# Side-chain replacements in a nanobody designed against a Pseudomonas resolvase

The target was a resolvase from Pseudomonas.

Target sequence: MTATIAYVRVSTDDQTTEAQRHAISQRFNVSEWFSDEATSGATKALQREGFKALHAYARKGDTVVVAAIDRLGRDTIDVLETVEALKAKGVTVVSMREGVAADRKLTQFRPLC

Starting nanobody, numbered sequentially along its chain: QVQLAESGGGLVQAGGSLRLSCAASGRILRIDYMGWFRQAPGKERDFVAGIDGSSGSTYYADSVKGRFTITRDNYKNTLYLQMDSLKPEDTAVYYCKGIATTTSYYRSRTVWGQGTLVTVSS

Computed backbone of the complex, before any changes:
């Protein structure tokens, strides 16, 4: 049994957070949602409480959805490490803006149809 | 743990009005989002209206804008859908959806109600 899981960053600008939630809900049947504060951007994604819980929850065959890939890290290296950690568990990463992660490079996401 | 219960469906003539309610119950720390979806026979479940739990921002499908109004009683965790100027095309089972935080502040779960039937006759 596979699940679709969403990860969102909660900002002091609630409009950004609500746009993420609504947009993902329109396209995906999400069962579980994990979140972190936007102010946790100085912390690596795998050390954030919400993402750490997501990583522990996710299983082979699951899909993780974000509004944009920059939600998964503070910089390019952090994003790559985060995506690799999910892929190592057999989890598919989908970004609504960038598409589906096809390999280990961040710039090689395929567009969603 | 979290349960949603819809009420207020029924039979109404075209041009009439109905008000749907959706009561959220159980162990709830926060309601992040609530909304209404509908499913006509043989069709997929379509978005109707939504309201964000934090900001109260509302969203409407184009087909219902100006006719339907979504509101929420934050105190009672109850969602309402006022449906005016009803058309036969609005006939469907209406489902309440919630995204609710129950135990951990960083984790939420999607919950659906059982649905309430709205029939609009010509």
């Amino acid at each position: 049994m596979t699940a679709t899981i969403a990860y969102v960053r909660v900002s002091t600008d609630d409009q950004t957070t609500e746009a993420q939630r609504h947009a993902i809900s329109q396209r995906f049947n999400v069962s579980e949602w994990f979140s972190d504060e936007a102010t946790s951007g100085a912390t690596k994604a795998l050390q954030r409480e919400g993402f750490k819980a997501l990583h522990a929850y996710a299983r082979k065959g699951d899909t993780v959805v974000v509004a944009a890939i920059d939600r998964l890290g503070r910089d390019t290296i952090d994003v790559l490490e985060t995506v690799e950690a999910l892929k190592a568990k057999g989890v598919t990463v989908v970004s609504m803006r960038e598409g589906v992660a096809a390999d280990r490079k961040l710039t090689q996401f395929r567009p969603l149809c | 743990q979290v349960q949603l219960a819809e009420s207020g469906g029924g039979l109404v003539q075209a041009g009439g009005s109905l008000r749907l309610s959706c009561a959220a119950s159980g162990r709830i720390l926060r309601i992040d989002y609530m909304g209404w979806f509908r499913q006509a026979p043989g069709k997929e479940r379509d978005f109707v209206a939504g309201i964000d739990g934090s900001s109260g921002s509302t969203y409407y499908a184009d087909s219902v804008k100006g006719r339907f109004t979504i509101t929420r009683d934050n105190y009672k965790n109850t969602l309402y859908l006022q449906m005016d100027s009803l058309k036969p095309e609005d006939t469907a089972v209406y489902y309440c959806k919630g995204i609710a935080t129950t135990t951990s502040y960083y984790r939420s779960r999607t919950v659906w109600g059982q649905g309430t039937l709205v029939t609009v006759s010509s």

Nothing was tested in the laboratory: all structures and effects on binding are computed predictions.

## 1. I99V

The first step shortened I99 in the binder's CDR3, which rested against target W33. Predicted binding was essentially unchanged, and the starting design remained the incumbent. Valine still reached W33, suggesting that a smaller branched hydrophobic residue sufficed for this contact.

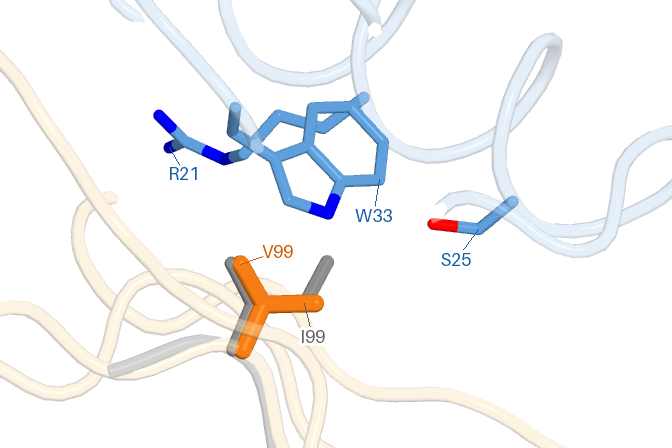
I99V beside target R21, S25 and W33, with the old side chain in gray, the new one in orange and target residues in blue. Dashes in these pictures mark polar contacts in a single prediction; the text goes by what most predictions agree on, which may be fewer bonds.

## 2. R107P

R107 in CDR3 formed a salt bridge with target E32 and lay against target F34 and Y57. With proline here, the design ranked far lower and was dropped. The nanobody could no longer be placed reliably on the target. Proline removes both charge and reach, and it may also have distorted a stretch of CDR3 whose backbone paired with a target strand.

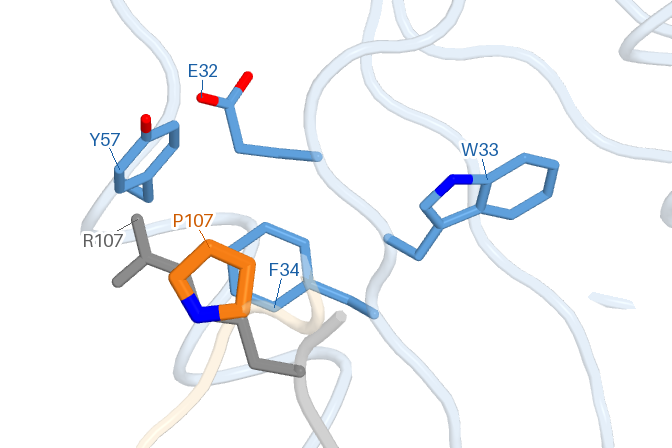
R107P with target E32, W33, F34 and Y57.

## 3. S55N

Asparagine replaced S55, a CDR2 residue hydrogen-bonded to target E18. The variant ranked about level with the incumbent, which was retained. N55 kept the bond and also pressed against E18, but neighboring binder S57 lost its bond to that glutamate, so gains and losses may have cancelled.

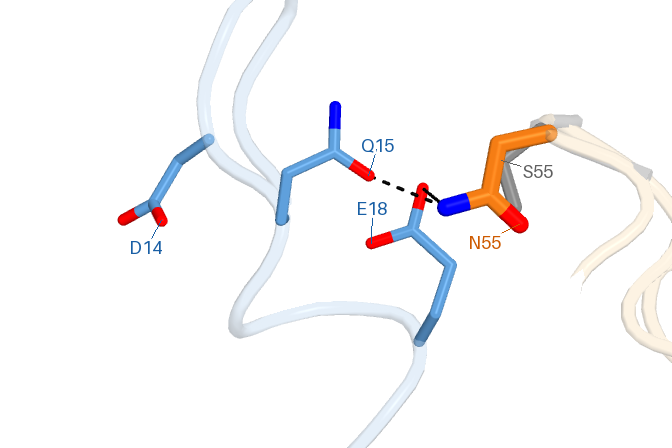
S55N near target D14, Q15 and E18.

## 4. S57A

Binder S57 also donated a hydrogen bond to target E18. Removing its hydroxyl was predicted to be harmless, though the replacement was not adopted. Alanine stayed in contact with E18 without bonding to it. The bond was probably worth little, as is common where water can substitute for a polar partner.

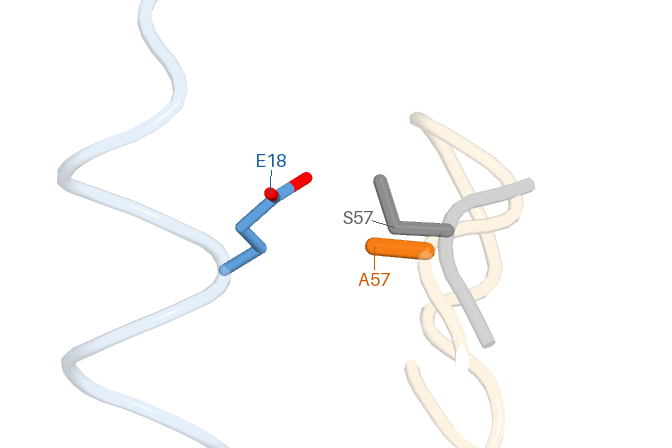
S57A and target E18.

## 5. S57K

The same serine next gave way to lysine, exchanging the hydroxyl bonded to target E18 for a long, positive side chain. Predicted binding was about the same, and the incumbent stood. K57 made no persistent contact with the target, so a nearby opposite charge was not enough to produce a salt bridge.

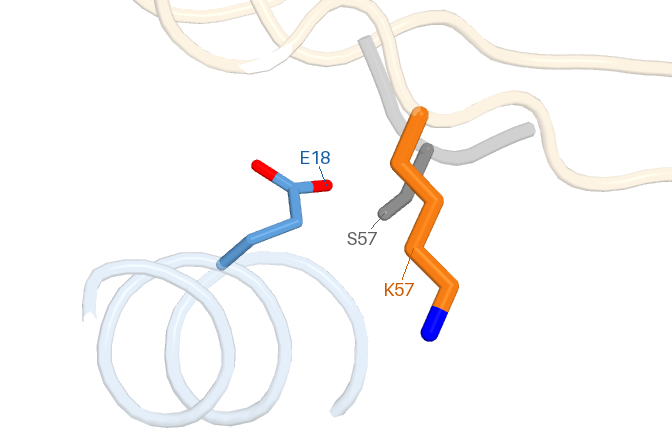
S57K and target E18.

## 6. Y106K

Y106 in CDR3 shared a backbone hydrogen bond with target S35, while its ring covered target E49, G50 and A53. The modelled interface deteriorated with lysine, and tyrosine was kept. K106 preserved the backbone bond and the contact with G50 but lost E49 and A53. A thin, flexible chain apparently covered this surface less well than a broad ring.

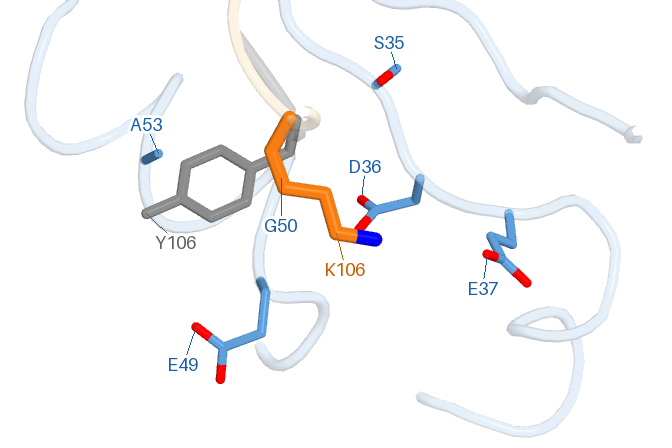
Y106K among target S35, D36, E37, E49, G50 and A53.

## 7. S108D

This step placed a negative charge at binder S108, whose backbone paired with that of target W33. The variant ranked lower and was set aside. D108 maintained the pairing and formed a salt bridge with target R21, as did binder D32. Meanwhile, R21 lost its bridge to binder D52 and its backbone hydrogen bond with D32. The added acid seems to have redistributed the arginine's partners, perhaps crowding negative charges together.

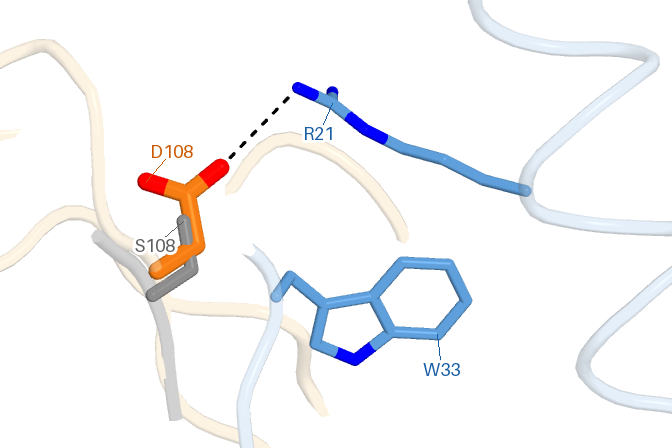
S108D with target R21 and W33.

## 8. Y59K

Y59 in CDR2 leaned on H22 of a target helix. Lysine at this position was predicted to be harmful and was not carried forward. K59 still touched H22, but the histidine lost its hydrogen bond to binder Y33 and its contact with framework residue F47. The tyrosine may therefore have helped organize an aromatic cluster around H22.

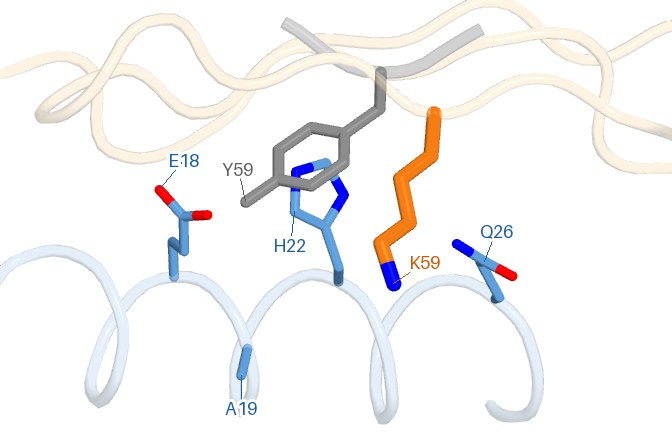
Y59K beside target E18, A19, H22 and Q26.

## 9. R109Y

Binder R109 ran alongside target E32 and formed a salt bridge with it. Replacing it with tyrosine reduced predicted binding, leaving the incumbent in place. Y109 only grazed target S31, E32 and W33. The likely cost was the loss of a polar partner for E32, with little packing in return.

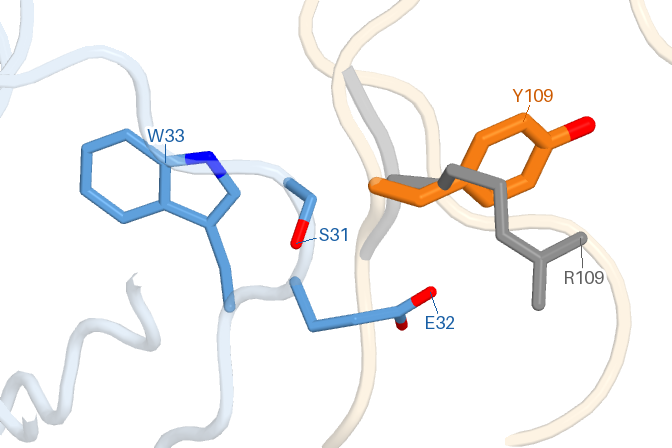
R109Y near target S31, E32 and W33.

## 10. I99F + R107V + T110D

Three CDR3 residues changed together. I99 had touched target W33, and R107 had engaged target E32, F34 and Y57. T110 had hydrogen-bonded to target W33 and to the backbone of target V30 and S31. The combination ranked far lower and was discarded. No dependable binding arrangement emerged. Added bulk at 99, the missing arginine at 107 and a new charge at 110 were all plausible causes that this step could not separate.

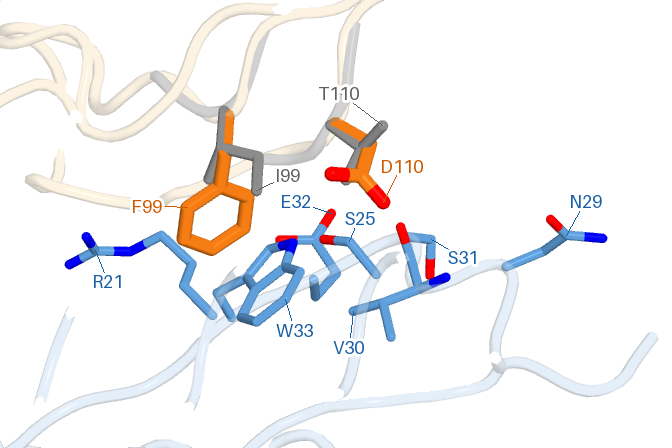
I99F and T110D, with the variant superimposed on the earlier design's pose, near target R21, S25, N29, V30, S31, E32 and W33.

## 11. Y33W + S57G + Y105F

One replacement fell in each CDR. Binder Y33 had hydrogen-bonded to target H22 and binder S57 to target E18, while Y105 had merely brushed target S35. Predicted binding was greatly reduced, and none of the replacements was kept. The position of the nanobody became uncertain. Tryptophan is larger than tyrosine and lacks its hydroxyl, which could have disturbed the fit around H22, but the other replacements may have contributed.

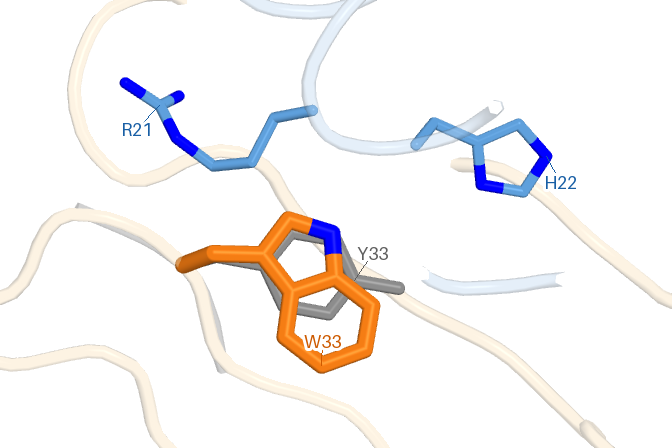
Binder replacement Y33W with target R21 and H22.

## 12. Y59F + Y106R + R107Q

In the incumbent, Y59 contacted target H22, Y106 covered target E49, G50 and A53, and R107 met target E32, F34 and Y57. The modelled interface deteriorated sharply, and the variant was rejected.

F59 touched target E18 instead of H22, and binder Y33 lost its bond to the histidine. R106 gained a salt bridge with target D36 but left A53. Q107 kept F34, lost Y57 and offered E32 only a hydrogen bond. The new salt bridge apparently could not offset these scattered losses.

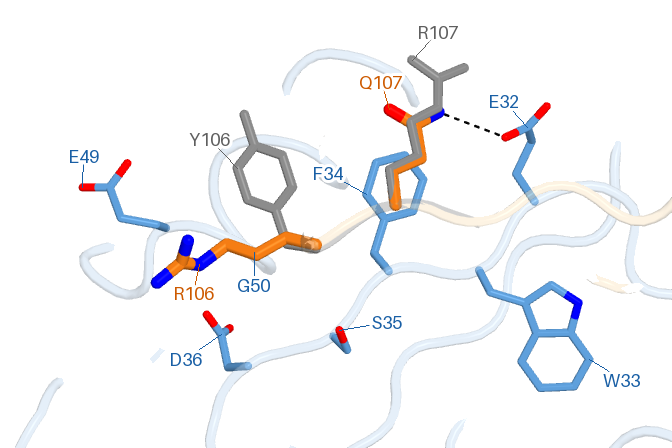
Y106R and R107Q with target E32, W33, F34, S35, D36, E49 and G50.

## 13. R30K

R30 in CDR1 had no stable contact with the target, and lysine conserved its charge. The variant ranked higher and became the incumbent. K30 had no stable contact either, but the surroundings shifted. Binder S54 and S55 gained hydrogen bonds to target E18 while S57 lost its own, and target R21 lost its backbone bond with binder D32 and its salt bridge with binder D52. The benefit was presumably indirect, and the contacts do not explain how it arose.

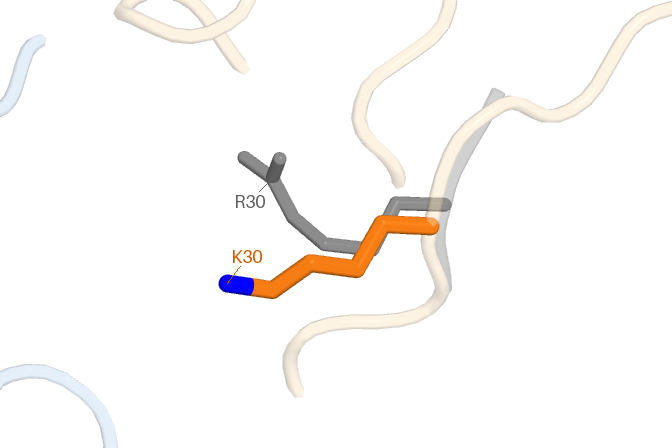
R30K, with no target residue close enough to be drawn.

## 14. Y33F + Y59F + T110I

Each of these replacements removed a hydroxyl from the binder. Y33 had hydrogen-bonded to target H22, both tyrosines had rested against it, and T110 had bonded to target V30, S31 and W33. Together they were predicted to be very harmful, and the incumbent was retained. The complex could not be modelled with confidence. The hydroxyls of Y33 and T110 may have helped fix its geometry, although neither was tested alone.

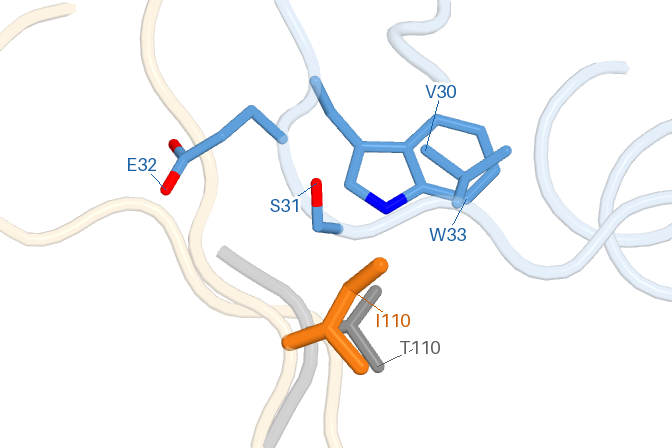
T110I, with the variant superimposed on the earlier design's pose, beside target V30, S31, E32 and W33.

## 15. G53P

G53 in CDR2 made only glancing contact with target E18. The proline variant ranked lower and was not retained. P53 found no lasting partner, binder S54 lost its backbone hydrogen bond to E18, and binder S108 lost its packing against target W33. In this sequence, with aspartate at neighboring position 52, proline may have held the loop in a less suitable shape.

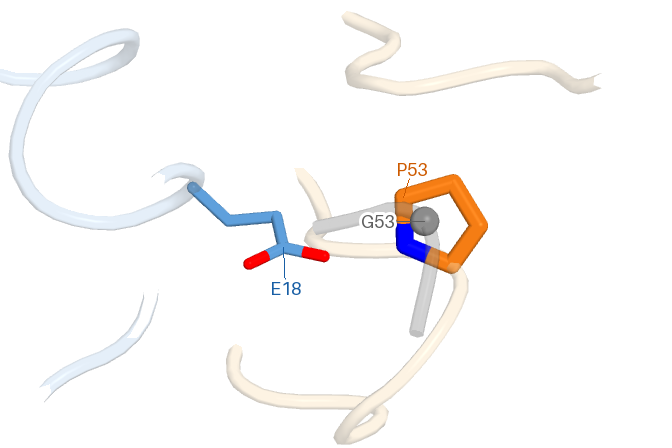
G53P and target E18.

## 16. S108D

Aspartate was tried again at 108, now in the design carrying K30, where the serine both touched target W33 and paired with its backbone. Predicted binding was greatly reduced, so serine stayed. D108 kept those contacts and, along with binder D32, again bridged to target R21. However, D32 lost its packing on the arginine and came close to the like charge of target E18. Both attempts suggested that extra negative charge here cost more than the salt bridges returned.

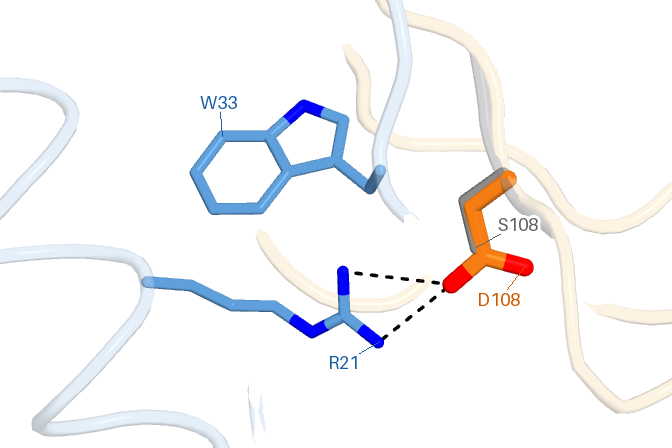
S108D beside target R21 and W33.

## 17. D52L + Y105P + R109T

Binder D52 sat against target E18, acid next to acid. Y105 lightly touched target S35 and E49, and R109 formed its salt bridge with target E32. The modelled interface improved, and all three replacements entered the incumbent.

L52 lay against target E18 and A19, P105 only skimmed S35, and T109 contacted E32 and hydrogen-bonded to it. Binder K30 gained a salt bridge with E18, although binder D32 also drew near that acid and Y106 lost target A53. Exchanging repulsion for nonpolar contact at 52 was a plausible benefit, and threonine, unlike the earlier tyrosine, still gave E32 a polar partner. No replacement could be credited individually.

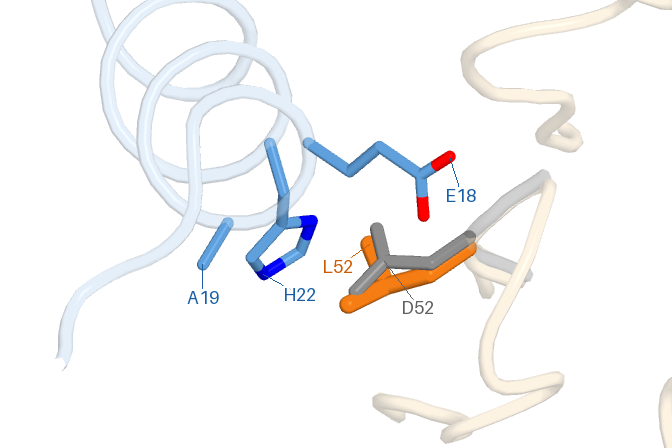
D52L with target E18, A19 and H22.

## 18. G53P

Proline was introduced at 53 again, this time next to L52, in a design where G53 made a backbone hydrogen bond to target E18. The replacement was predicted to be helpful and was carried forward. The proline ring settled against E18. Binder K30 moved its salt bridge from E18 to target E37, binder D32 was no longer close to E18, and binder S108 gained a hydrogen bond to target R21.

The reversal from step 15 depended on the replacements made in step 17. Adjacent L52 was the likeliest influence, since stiffening the loop may pay only once it no longer presents an acid to E18.

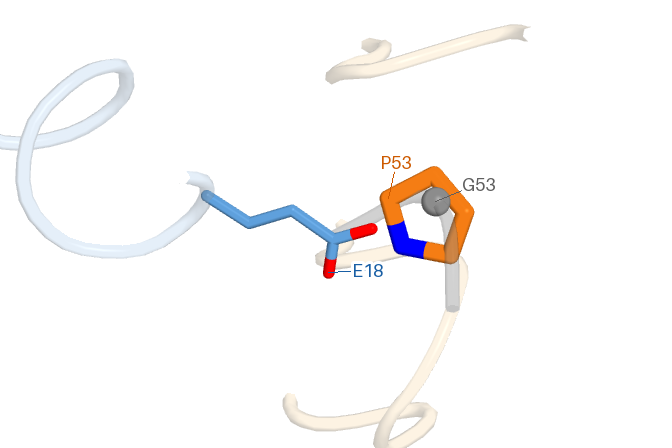
G53P beside target E18.

## 19. I31T + M34E + T103G

Binder I31 had marginal contact with target E18, while M34 in CDR1 and T103 in CDR3 had no regular target partners. The variant ranked about the same, and the incumbent was kept. The new residues stayed similarly peripheral, which probably explains the tolerance. Elsewhere, binder Y33 gained contact with target R21, and K30 lost its bridge to target E37.

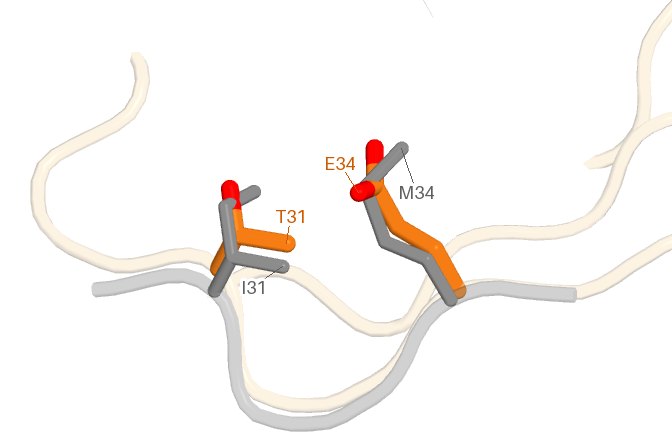
I31T and M34E, with no target residue near enough to be drawn.

## The final design and what the predictions favor

The best design came from step 18 and carried R30K + D52L + G53P + Y105P + R109T. It ranked far higher than the starting nanobody, and its interface was predicted with confidence.

Final sequence: QVQLAESGGGLVQAGGSLRLSCAASGRILKIDYMGWFRQAPGKERDFVAGILPSSGSTYYADSVKGRFTITRDNYKNTLYLQMDSLKPEDTAVYYCKGIATTTSPYRSTTVWGQGTLVTVSS

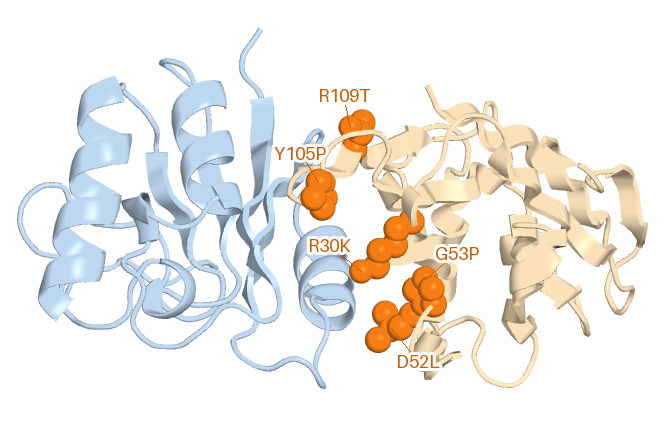
The whole final complex, with the target in pale blue, the binder in pale orange and side chains that differ from the start as orange spheres.

Along target residues S31 to S35, the predictions favor a CDR3 that pairs through its backbone at 106, 108 and 110. The preferred side chains are a broad aromatic at 106, arginine at 107 for target E32, F34 and Y57, a small neutral residue at 108, and a polar partner for E32 at 109. Threonine at 110 also appears worth keeping, although it was changed only in combinations. Either isoleucine or valine serves at 99.

On the target helix, the predictions favor surrounding H22 with binder Y33, F47 and Y59. Near target E18, they favor leucine at 52 with proline at 53, beside the hydrogen-bonding S54, while 55 and 57 tolerated the single replacements tried. Lysine is preferred to arginine at binder position 30, possibly for indirect reasons.

The changes predicted to be best avoided are aspartate at 108, lysine at 59 or 106, proline at 107, tyrosine at 109, and proline at 53 in a loop that still carries D52. On this target, a new salt bridge was by itself a poor guide to predicted improvement.